The target was an ANR family transcriptional regulator from Vibrio: MINQESPRYQSRAESARKQEINGQFELAFVSWSAAAESALCGQNRHWAQARADHCRAKIATQRRAQEMQEVVHV

The starting antibody Fv, with its heavy (HC) and light (LC) chains each numbered sequentially, was: VH: QVQLVQSGAEVKKPGASVKVSCKASGYSINDFLIHWVRQAPGQRLEWMGWILPIIGIIKYSQKFQGRVTITRDTSASTAYMELSSLRSEDTAVYYCAGGNYKNGLLLGMRYWGQGTLVTVSS VL: DIQMTQSPSTLSASVGDRVTITCRASQSIGDDLAWYQQKPGKAPKLLIYDATSLQSGVPSRFSGSGSGTEFTLTISSLQPDDFATYYCQQGNYNSSTFGQGTKVEIK

All structures and outcomes here were computed by a prediction model rather than measured, and real binding may differ.

Step 1 tried HC N103E, at a CDR-H3 asparagine with no steady target contact. The variant came out behind in the prediction, so the starting design remained the template, the best design so far. No reliable pose emerged, and the contacts offered no explanation.

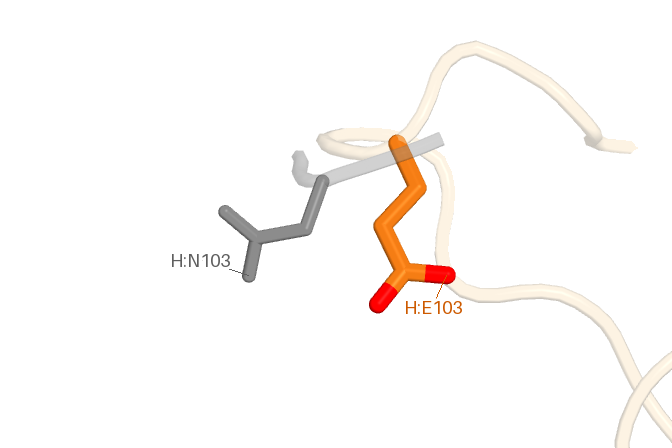
HC N103E on the template's pose, with the old side chain gray and the new orange; target residues, blue elsewhere, were too distant to draw. These views use one predicted model apiece and draw its polar contacts as dashes; the text goes by what most predictions agree on, which may be fewer bonds.

Step 2 combined HC I55L and HC K102P. The CDR-H2 isoleucine lay against target F29 and R56, with a backbone hydrogen bond to R63; the CDR-H3 lysine had no regular partner. The pair was predicted to be advantageous and entered the template. Leucine kept those contacts, and proline grazed target E37. HC G104 gained a backbone hydrogen bond to target E37, while the salt bridge to target R12 passed from LC D50 to LC D32. Proline may have stiffened its loop usefully, but neither mutation was tested alone.

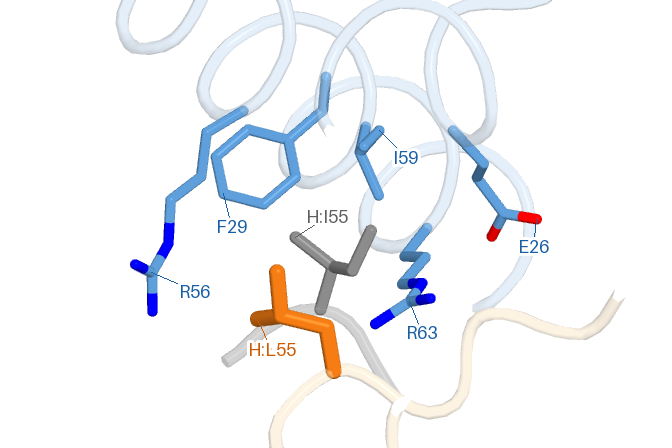
HC I55L with target E26, F29, R56, I59 and R63.

In step 3, HC L106K replaced a CDR-H3 leucine resting on target R12 and A34, and LC D31E lengthened a CDR-L1 aspartate salt-bridged to target R8. The variant was expected to be a much weaker binder and was dropped. It could not be placed confidently. Lysine may have been repelled by target R12, although the longer acid could also have contributed.

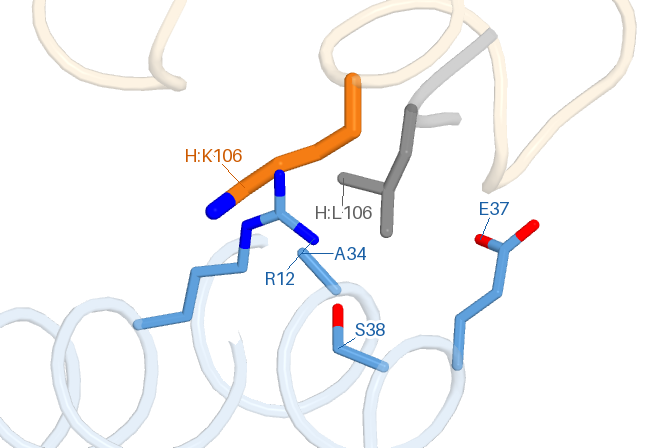
HC L106K on the template's pose, with target R12, A34, E37 and S38.

Step 4 made HC L55V, shortening the leucine that met target F29, R56 and R63. The predicted effect was strongly negative, and leucine stayed. No dependable pose was found. Valine is also hydrophobic, but perhaps lacked the reach to cover target F29 and R56.

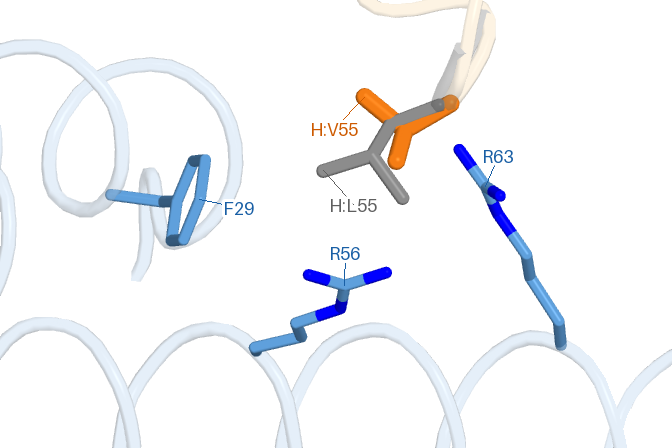
HC L55V on the template's pose, with target F29, R56 and R63.

Step 5 introduced LC N94L in CDR-L3, where asparagine only brushed target Q19. The variant was predicted to bind more tightly and became the template. Leucine lightly touched target Q19 and S31. A nonpolar side chain may have been easier to shield from water here, though such faint contacts explained little.

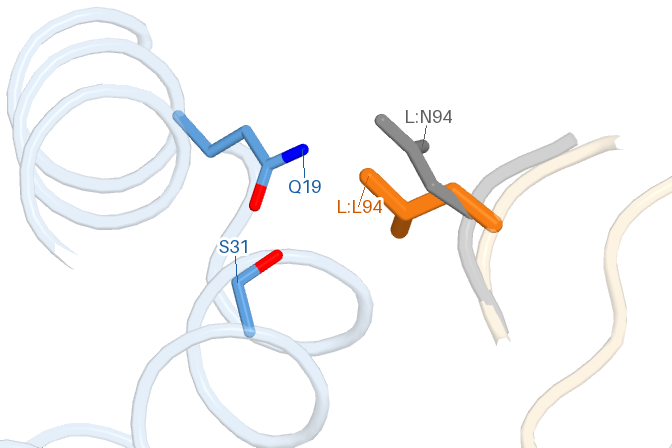
LC N94L with target Q19 and S31.

Step 6 exchanged three leucines through HC L55Q, L105H and L106Y. On the target, the first had contacted F29 and R63, the second S33, A34 and E37, and the third R12, A34 and E37. The combination came out far behind in the prediction and was discarded. Glutamine kept target F29 but lost the bond to R63, histidine found no steady partner, and tyrosine retained only A34. The backbone bonds to target E37 also disappeared. More polar or bulkier groups probably fitted this helical surface poorly, but their separate effects were unknown.

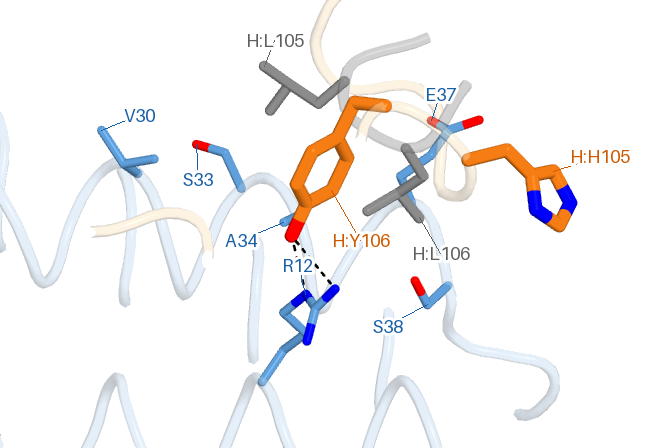
HC L106Y and L105H with target R12, V30, S33, A34, E37 and S38.

Step 7 tested HC G104N, at the glycine that formed a backbone hydrogen bond with target E37. The mutation was predicted to be tolerated, with no clear gain, and the template stood. Asparagine preserved the bond, plausibly because it did not depend on a particular binder side chain, although HC L106 lost its packing against target R12.

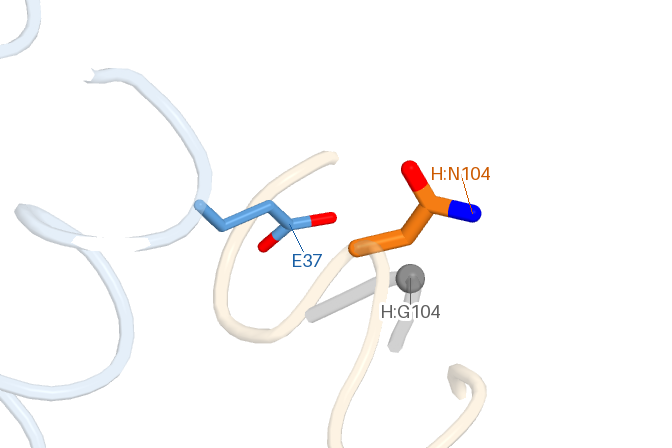
HC G104N with target E37.

In step 8, HC Y101F removed the hydroxyl from a CDR-H3 tyrosine that skimmed target F29. The predicted effect was positive, and the mutation was kept. Phenylalanine settled against target F29 and S33. Without a polar group needing water or a bonding partner, the ring could probably sit more snugly.

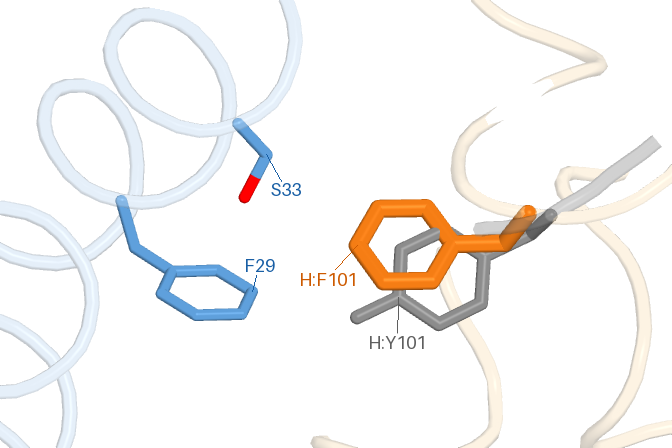
HC Y101F with target F29 and S33.

Step 9 made HC L52I, at a CDR-H2 leucine pressed against target F29. This variant was predicted to bind more weakly and was set aside. Isoleucine merely grazed target V30, and HC F101 lost its packing on target S33, despite new contacts elsewhere. Moving the branch nearer the backbone seemingly disturbed the fit, even at unchanged size.

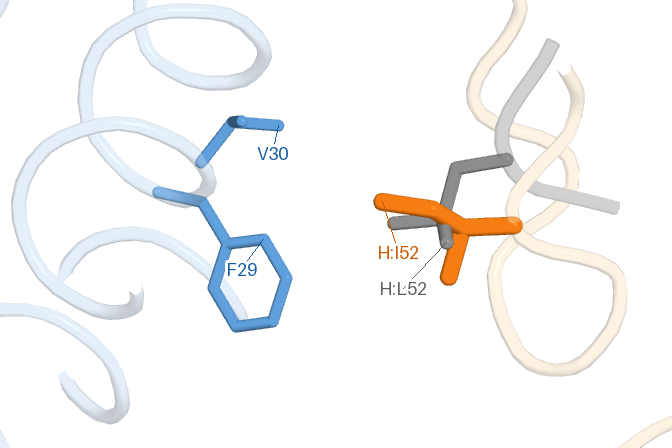
HC L52I with target F29 and V30.

Step 10 restored two starting residues with HC P102K and LC L94N. Proline had been resting on target E37, and leucine lightly touching target Q19 and S31. The reversal was predicted to be severely damaging, so the template was unchanged. Neither restored residue held a steady contact, and HC F101 lost its packing against target F29 and S33. One or both of the replaced residues may therefore have supported contacts beyond their own.

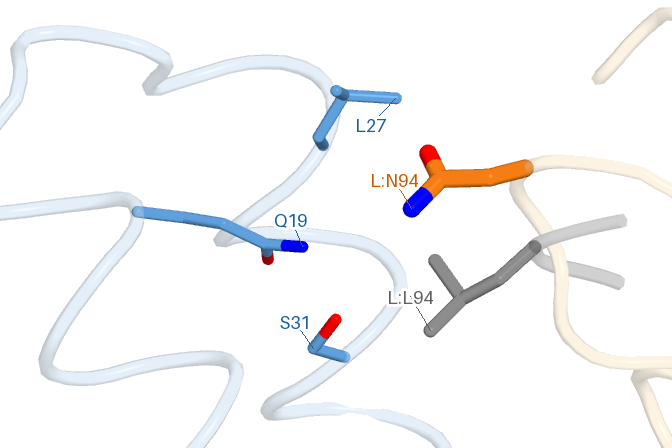
LC L94N with target Q19, L27 and S31.

Step 11 brought together HC G56D, LC G91Y and LC Y93V. The CDR-H2 glycine just reached target R63, the CDR-L3 glycine had no steady partner, and the tyrosine lay across target R12, V30 and A34. The trio came out ahead in the prediction and was carried forward. HC D56 made a backbone hydrogen bond with target R63, LC Y91 brushed target R12, and LC V93 had no lasting contact. Meanwhile, LC N92 gained a hydrogen bond to target S11, and LC L94 settled onto target L27. These gains, perhaps helped by an acid near target R63, apparently outweighed the lost packing, but no single mutation could be credited.

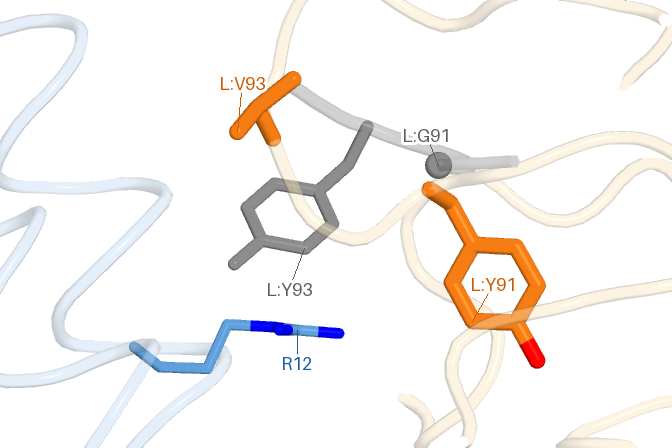
LC Y93V and G91Y with target R12, the old binder overlaid on the new pose.

Step 12 paired HC I57D with HC L106A. The CDR-H2 isoleucine had covered target E26, F29 and V30, and the leucine target S33 and A34. Predicted binding was far weaker, and both were rejected. No trustworthy pose remained. Both mutations removed hydrophobic surface, and aspartate may also have been repelled by target E26.

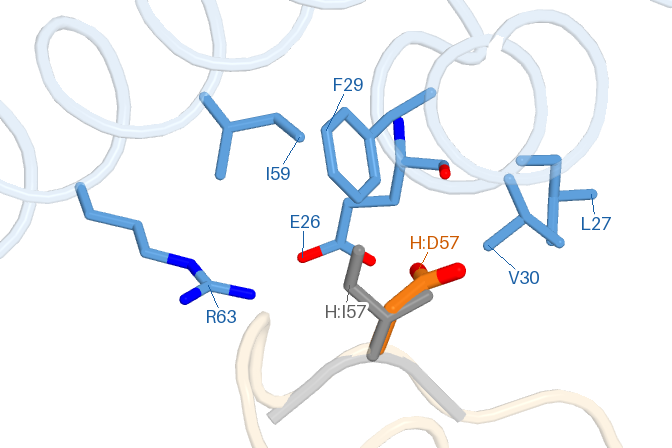
HC I57D on the template's pose, with target E26, L27, F29, V30, I59 and R63.

Step 13 applied HC D56G, P102K and G104N. Aspartate had held the backbone bond with target R63, proline had grazed target S33 and E37, and glycine had grazed E37. The result was expected to be a weaker binder and was not retained. HC N104 leaned on target E37, but HC G56 lost the bond, HC K102 lacked a steady contact, and HC F101 no longer packed against target F29. Since HC G104N alone had been neutral earlier, the two reversions were the likelier cause.

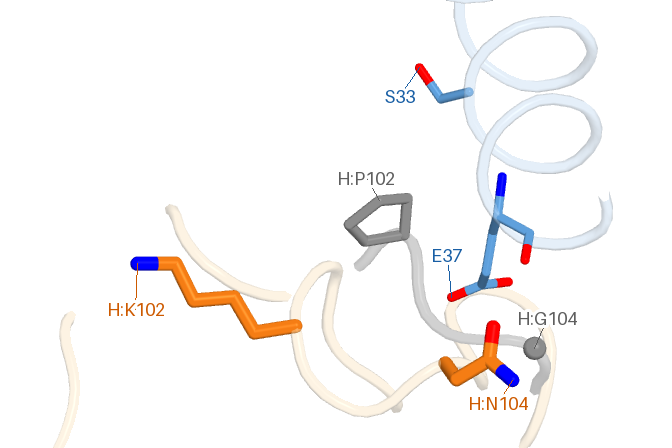
HC G104N and P102K with target S33 and E37.

Step 14 repeated HC N103E, now at an asparagine in faint contact with target E37. The variant came out about level in the prediction and was not adopted. Glutamate sat near the like charge of target E37, while HC P102 and L106 gained packing there, possibly offsetting the repulsion. The contrast with step 1 suggested that a mutation's cost depended on its surroundings.

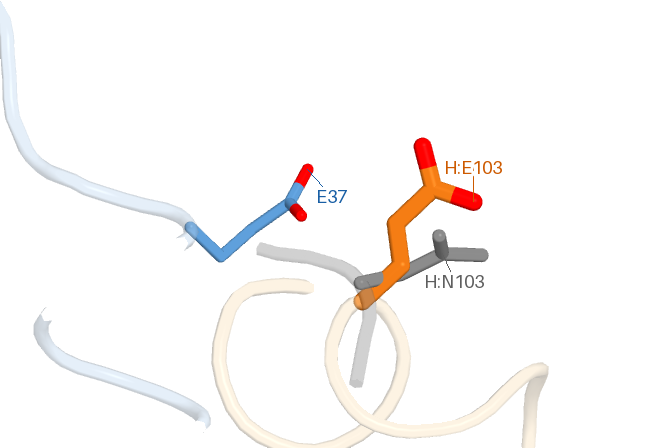
HC N103E with target E37.

Step 15 combined HC I57P, LC D31Y and LC L94D. Isoleucine had contacted target E26, F29 and V30, aspartate had paired with target R8, and leucine had rested on target L27. The predicted effect was heavily negative, and none was kept. In a shifted pose, proline met target E26 and I59, tyrosine lay against target P7 and R8 without a salt bridge, and the new aspartate remained on target L27. Lost hydrophobic packing, the lost ion pair and a charge against leucine could each have contributed.

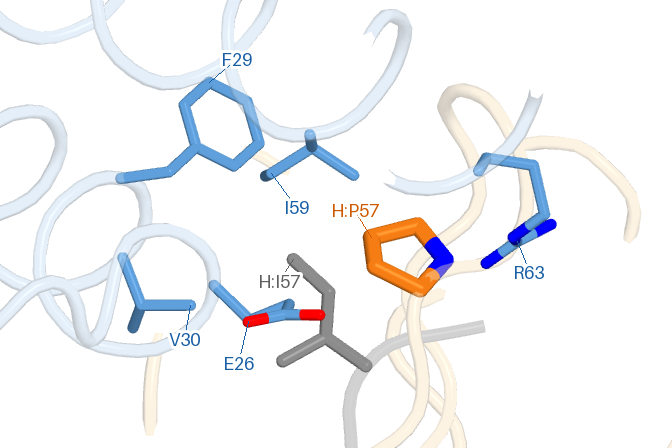
HC I57P with target E26, F29, V30, I59 and R63.

Step 16 tried HC I57R alone, replacing the same isoleucine over target E26, F29 and V30. It was predicted to be highly damaging, and isoleucine stayed. The model found no convincing pose. Although arginine might have paired with target E26, this site probably needed compact hydrophobic packing more than a complementary charge.

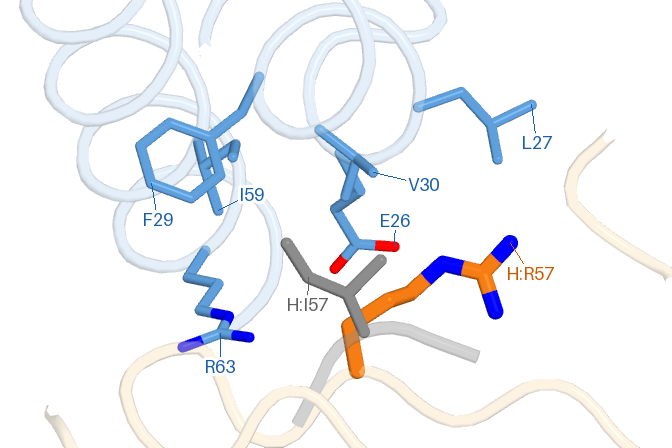
HC I57R on the template's pose, with target E26, L27, F29, V30, I59 and R63.

The best design overall was the template from step 11, carrying HC I55L, G56D, Y101F and K102P with LC G91Y, Y93V and N94L. It came out far ahead of the start in the prediction, with a confidently modelled interface: VH: QVQLVQSGAEVKKPGASVKVSCKASGYSINDFLIHWVRQAPGQRLEWMGWILPILDIIKYSQKFQGRVTITRDTSASTAYMELSSLRSEDTAVYYCAGGNFPNGLLLGMRYWGQGTLVTVSS VL: DIQMTQSPSTLSASVGDRVTITCRASQSIGDDLAWYQQKPGKAPKLLIYDATSLQSGVPSRFSGSGSGTEFTLTISSLQPDDFATYYCQQYNVLSSTFGQGTKVEIK

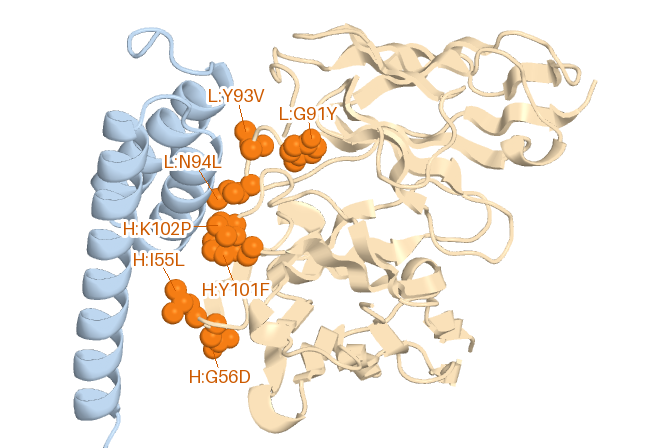
The final complex, with the target pale blue, the binder pale orange and the mutated side chains as orange spheres.

The predictions favored a closely fitted hydrophobic cover for the target's helical surface. HC L52, L55, I57 and F101 surrounded target F29, HC W50 and LC L94 met target L27, and HC L106 lay over target S33 and A34. Polar contacts completed the interface: LC D31 and D50 paired with target R8, LC D32 with target R12, and LC N92 with target S11, while HC L55 and D56 made backbone bonds with target R63. Designs with proline at HC 102 fared better than those with lysine, though always alongside other mutations.

The clearest things to avoid were a shorter side chain at HC 55, altered branching at HC 52 and a charge at HC 57. Combined mutations also argued, less directly, against replacing HC L106 or LC D31. Above all, the predictions favored nonpolar side chains of suitable length and shape around target F29, with acidic partners for target R8 and R12.